Designing a minibinder for the B12-binding domain of dimethylamine corrinoid protein 1

How does a small protein grip a helical surface made largely of methionine, alanine and other nonpolar residues, with a few acids among them? Burying such a surface is favorable, but greasy side chains have little sense of direction, so a binder must also find one orientation that fits better than the rest. That is the problem posed by our target, the N-terminal B12-binding domain of dimethylamine corrinoid protein 1 from Methanosarcina acetivorans.

The target sequence: MSKEELLQELAGAVITCKKDAVLAAVEKAKGELDPSEIIEKGLAAGMNEVGVLFERGKLFLPHVMMAADAMTAGVEALKDLMPEGSASSK

The starting binder, 81 residues long: SRLVRRKARRARRLNVNDEREVERFIREVVGQVEPDATEEEIEEVVRIVFRRLGGNPIAFAYFIELLAGKMERNAERAAQQ

Predicted complex (target, then binder):
């Protein structure tokens, strides 16, 4: 899959609040994208779309909470790839 | 845009490690968007936030930003009427 398709899958999984889909998309993306890209361009892009829909009254608080929970699962799955060490960008 | 910048400023004003401040904020949002929410429902929201999101500052920050944006949009709508 292209990097753009992976990012769209990550975002879509968050928007639909599918924790299993987020984890699967993260696993696919690990070999192709940096963890920061997965988070900021994939998972967070999905949360931003949820936010747009929430502000417009198209989604409600339970959906926002489930999306955030799904994103949390994805971020936690990436912790093994972001250890404190020589490869840190900070 | 102006709404995005206001949302970011509101999230920065919240002390996300202050459970009482976060709980007060969540109760305020729920009261606006779900006026019929029970105390049990509100407490469940607060519990989920701290248990599932509180240990993950990235996801928590995005969640708080979304709530702050909704509050600002509701306030703008009320001011127009």
């Amino acid at each position: 899959m292209s990097k753009e398709e992976l990012l769209q899958e990550l975002a879509g999984a968050v928007i639909t609040c599918k924790k299993d889909a987020v984890l699967a998309a993260v696993e696919k993306a690990k070999g192709e994208l940096d963890p920061s890209e997965i988070i900021e361009k994939g998972l967070a892009a999905g949360m931003n779309e949820v936010g747009v829909l929430f502000e417009r009254g198209k989604l409600f608080l339970p959906h926002v909470m489930m999306a955030a929970d799904a994103m949390t699962a994805g971020v936690e799955a990436l912790k093994d790839l972001m250890p404190e060490g020589s490869a840190s960008s900070k | 845009s102006r709404l995005v910048r206001r949302k970011a400023r509101r999230a920065r004003r919240l002390n996300v490690n202050d459970e009482r401040e976060v709980e007060r904020f969540i109760r305020e949002v729920v009261g606006q968007v779900e006026p019929d929410a029970t105390e049990e429902e509100i407490e469940e929201v607060v519990r989920i936030v701290f248990r599932r999101l509180g240990g993950n500052p990235i996801a928590f920050a995005y969640f708080i930003e979304l709530l702050a944006g909704k509050m600002e949009r509701n306030a703008e709508r009320a001011a127009q009427q």

Every structure and every change in binding here comes from computation, not measurement. Each candidate is made from the best design so far, the incumbent, and compared with it. Replacements are always in the binder. The starting design has no reliably modelled position on the target, so its contacts are unknown.

Q: Take L66S, in binder helix 4. Does it compromise binding?

A: Yes, predicted binding is compromised, and we keep the starting design. A greasy side chain gives way to a small polar one, but with neither design reliably placed, no contact explains the loss.

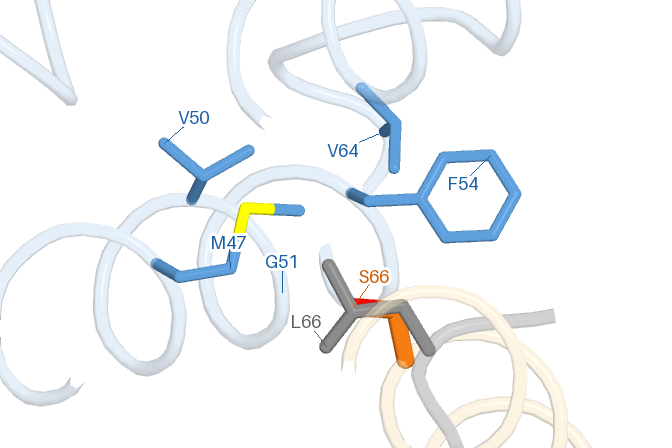
L66S near target M47, V50, G51, F54 and V64, with the old side chain gray, the new one orange and target residues blue. In every panel, a dashed line is a polar contact in that particular model; only those that persist from model to model count as bonds in the text.

Q: A59Y puts a large ring in place of a methyl group in helix 4. Is this candidate a stronger binder?

A: No, it is predicted to be weaker. Bulk may be the trouble, although the complex remains too uncertain to say.

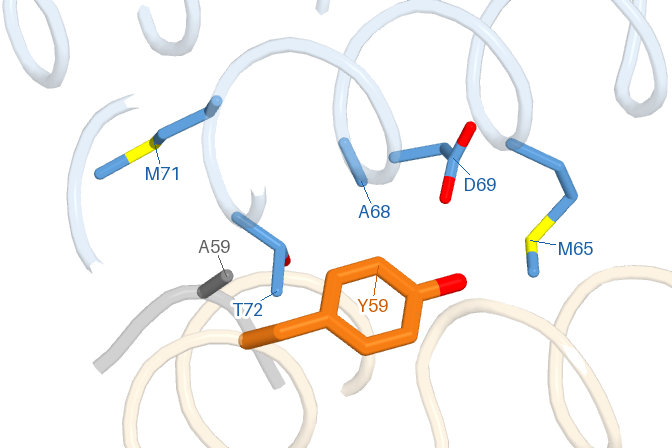
A59Y with target M65, A68, D69, M71 and T72.

Q: How would you describe the joint impact of K7H in helix 1 and R73K in helix 4?

A: Negative, most likely, by the prediction. No dependable binding position emerges, and we cannot divide the blame between the replacements.

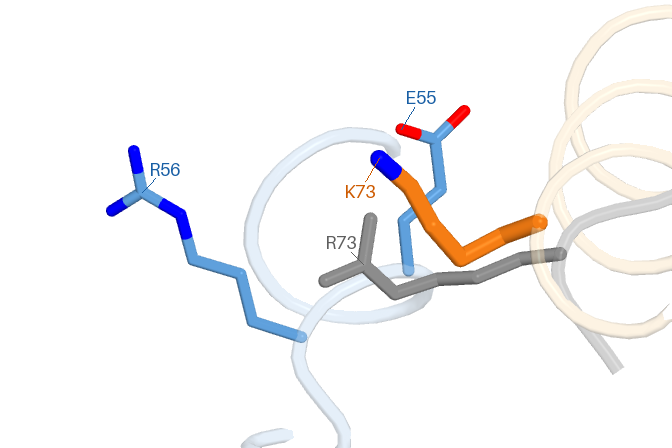
R73K with target E55 and R56.

Q: F63I removes an aromatic ring from helix 4. Is binding increased, decreased or unchanged?

A: Decreased, as computed, so the starting design is still the incumbent. Again there are no trustworthy contacts to tell us why.

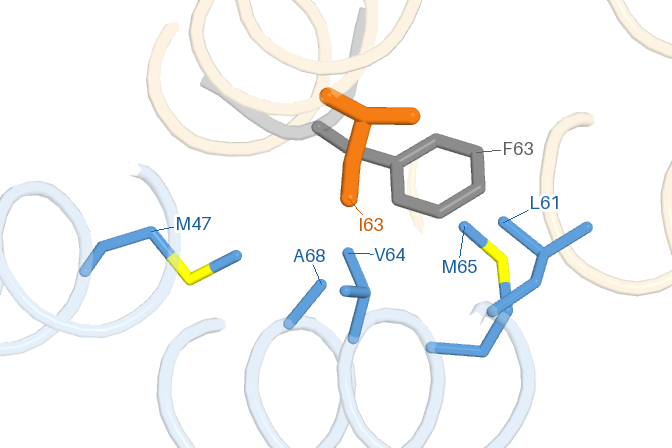
F63I with target M47, L61, V64, M65 and A68.

Q: Compare K70Y, also in helix 4, with the incumbent. Which binds more tightly?

A: The K70Y candidate, by a wide predicted margin, and it becomes the incumbent. The binder now takes a definite position, with its Y70 against target F54. Plausibly, an aromatic ring gives that phenylalanine a broader, more rigid partner than a flexible, charged lysine can.

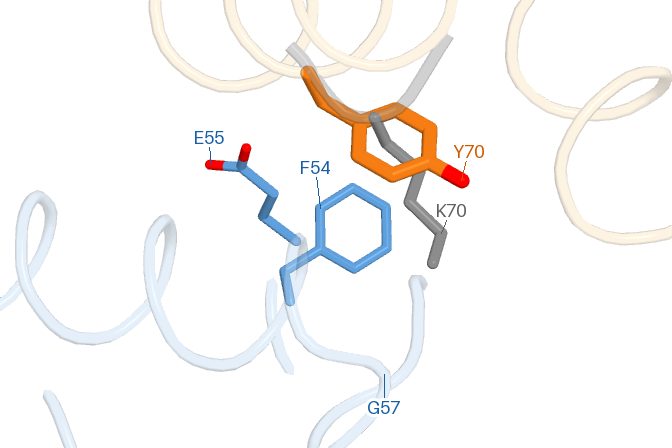
K70Y with target F54, E55 and G57.

Q: Binder L53, in helix 3, rests on target M65, A68 and D69. Does L53V compromise binding?

A: Yes, severely in the prediction, and the incumbent stays. The binder no longer has a clear placement. Perhaps this design depends on leucine's longer reach to hold helix 3 against the target.

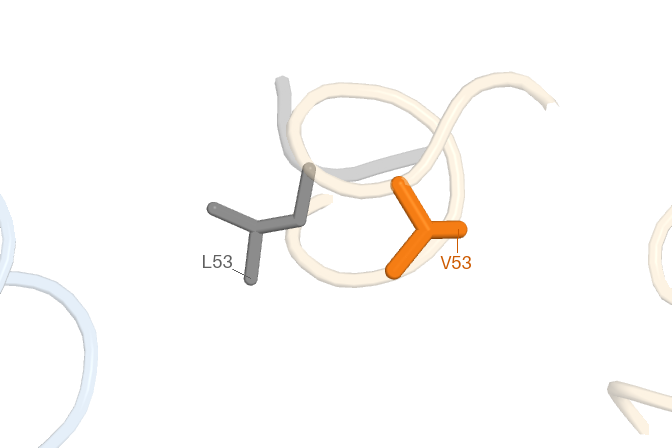
L53V, with the old binder superimposed on the new pose and no target residue near enough to draw.

Q: Binder V45, also in helix 3, touches target M65. Is the V45F candidate a stronger binder?

A: Yes, it is computed to be stronger, and we carry it forward. F45 reaches both target L61 and M65. Elsewhere, binder V29 meets target L61 and binder R52 meets target M65, while binder L66 leaves target F54. The larger ring probably buries more of this nonpolar patch.

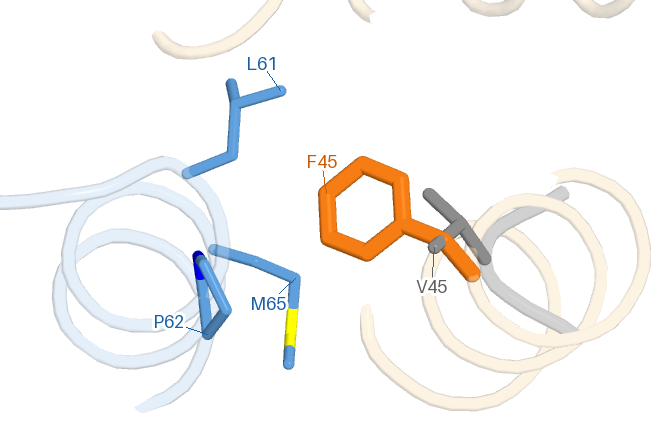
V45F with target L61, P62 and M65.

Q: In helix 3, binder I48 lies against target M65, and binder L53 against target A68 and D69. How would you describe the impact of I48E together with L53V?

A: Slightly positive, most likely, in the model, and both replacements join the incumbent. E48 and V53 keep those same partners. Binder V49, R52 and L66 gain contacts with target M65, M66 and F54, respectively. Remember that L53V alone fares very poorly in the earlier design. F45 may now supply enough grip to permit valine, or E48 may compensate, so neither new replacement can claim the gain alone.

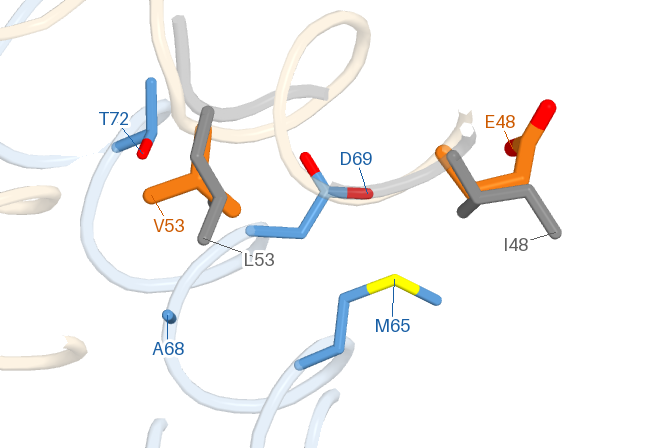
I48E and L53V with target M65, A68, D69 and T72.

Q: Binder L66 covers target V50, G51, F54 and V64. With L66I, is binding increased, decreased or unchanged?

A: About unchanged, as predicted, so we keep leucine. I66 exchanges target V50 for M47 and retains the other partners. Binder I58 and A61 reach target K90, and binder Y62 reaches target M47, while binder V29 and R73 lose touch with target L61 and E55. These shifts may roughly cancel.

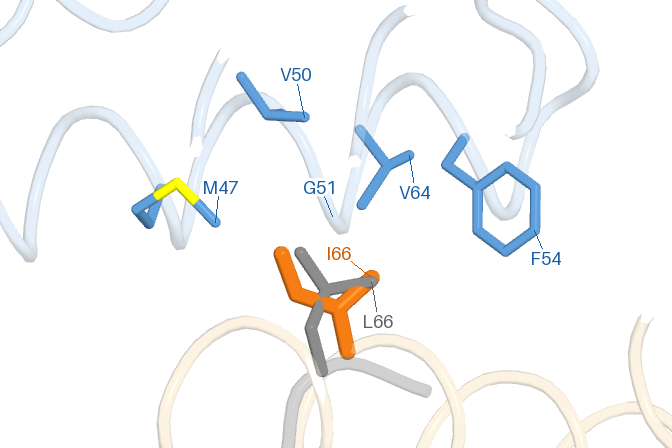
L66I with target M47, V50, G51, F54 and V64.

Q: Binder F45 spans target L61 and M65. Which binds more tightly, the F45I candidate or the incumbent?

A: The incumbent, by a large computed margin. I45 reaches only M65, and binder V29, V30 and V33 also part from target L61. New contacts elsewhere, including binder F63 on L61, do not make up the difference. Like valine, isoleucine seems too short to do the ring's job.

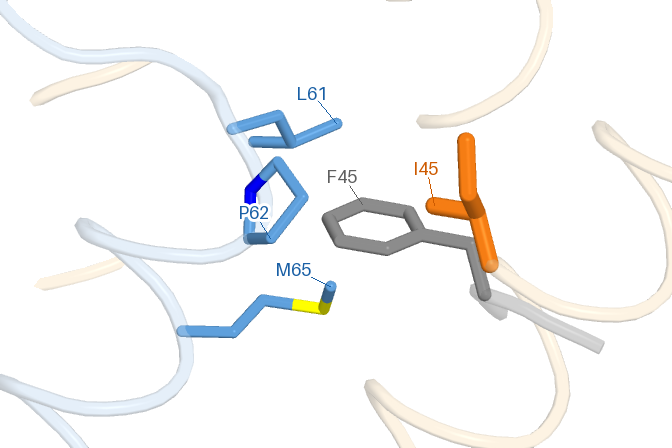
F45I with target L61, P62 and M65.

Q: Binder N56, in a loop, sits against target T72 and V75 and hydrogen-bonds to target E76. Does N56D compromise binding?

A: Yes, predicted binding falls sharply, and asparagine stays. The binder shifts position, leaving D56 without a lasting contact. Aspartate lacks the amide that donates a hydrogen bond, and its negative charge probably repels E76.

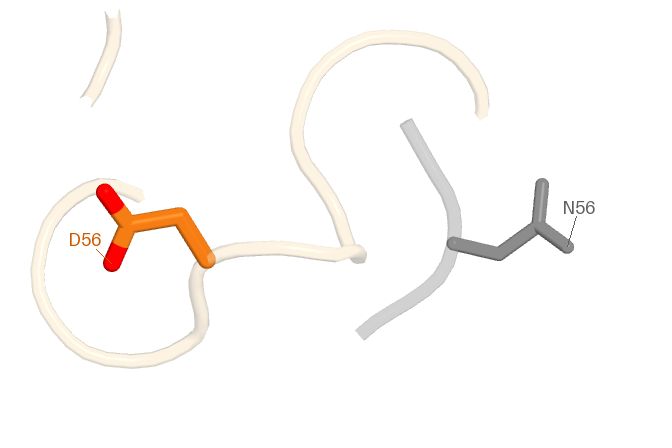
N56D, with the old binder overlaid on the new pose and no target residue near enough to draw.

Q: Binder A59 nestles against target M71 and T72. Is the A59M candidate a stronger binder?

A: No, it is expected to be much weaker, and we discard it. The model cannot settle on a placement. Since tyrosine also loses here, the likely lesson is that the helices approach too closely for a large side chain.

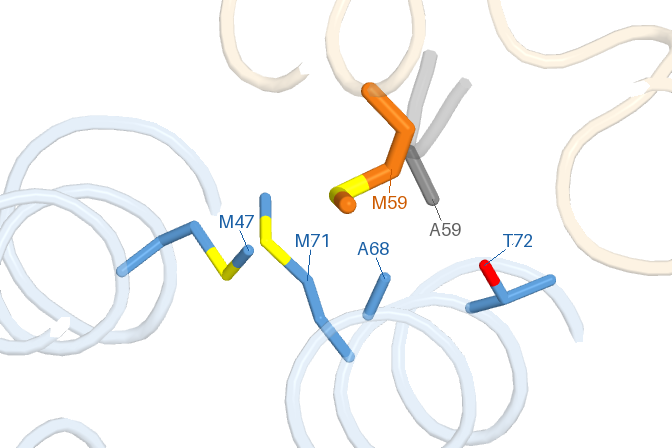
A59M with target M47, A68, M71 and T72.

Q: Return to binder L66, on target V50, G51, F54 and V64. How would you describe the impact of L66A?

A: Negligible, most likely, as computed, and the incumbent stands. A66 only grazes G51, F54 and V64, but binder I58 gains target A87 and K90, and binder Y62 gains target M47, which may compensate. Size seems to matter little here, so serine's loss might reflect its polarity or the different design around it.

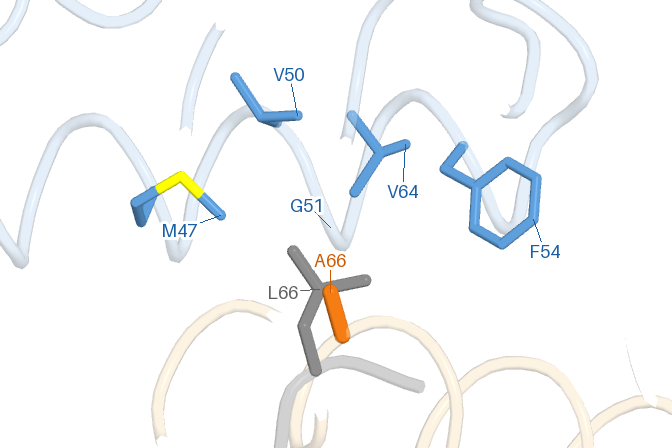
L66A with target M47, V50, G51, F54 and V64.

Q: Binder V53 contacts target A68 and D69. With V53M, is binding increased, decreased or unchanged?

A: Greatly decreased in the prediction, so valine remains. The binder sits differently, and M53 finds no consistent partner. Leucine and valine each serve in some setting, which suggests that a long, unbranched chain suits this spot poorly.

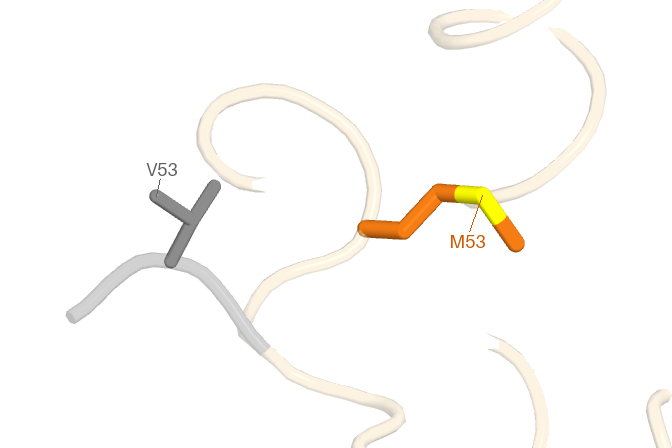
V53M, with the old binder superimposed on the new pose and no target residue near enough to draw.

Q: Binder Y62, in helix 4, leans on target A44 and M71. Which binds more tightly, the Y62R candidate or the incumbent?

A: The incumbent, and by far, as modelled. The candidate adopts another position, in which R62 has no stable hold on the target. A charged side chain is probably a poor substitute for a ring over these nonpolar residues.

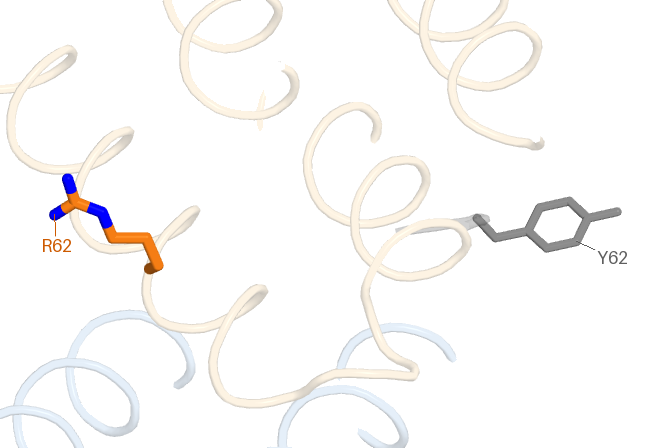
Y62R, with the old binder overlaid on the new pose and no target residue near enough to draw.

The best design overall carries V45F, I48E, L53V and K70Y. It is predicted to bind far better than the start, through a confidently modelled interface.

Its sequence: SRLVRRKARRARRLNVNDEREVERFIREVVGQVEPDATEEEIEEFVREVFRRVGGNPIAFAYFIELLAGYMERNAERAAQQ

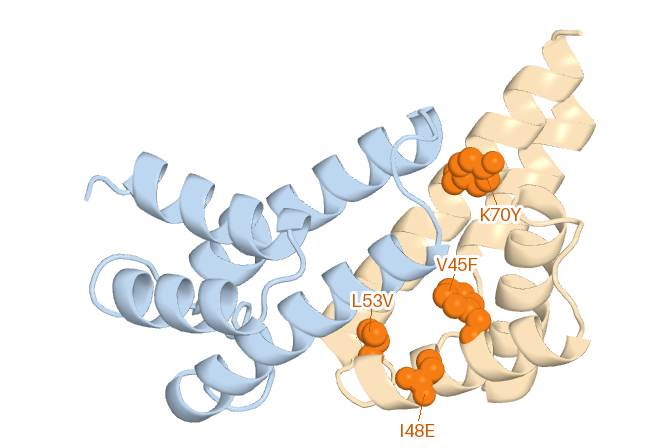
The whole final complex, with the target pale blue, the binder pale orange and the side chains that differ from the start as orange spheres.

So what does this target want? The predictions favor aromatic rings over its nonpolar surface: binder Y70 on target F54, binder F45 on target L61 and M65, and binder Y62 on target A44 and M71. Binder F63, on target V64, M65 and A68, also seems worth keeping. Between these anchors they favor a small alanine at binder position 59, a branched nonpolar residue at 53 whose best size depends on its neighbors, and a neutral hydrogen-bond donor at 56, facing target E76. Binder position 66 accepts leucine, isoleucine or alanine.

The model also pairs binder R52 with target D69, and binder R73 and R77 with target E55, although no candidate tests these salt bridges in isolation. The predictions argue against bulk at binder position 59, methionine at 53, an acid at 56, arginine at 62, and giving up the ring at 45.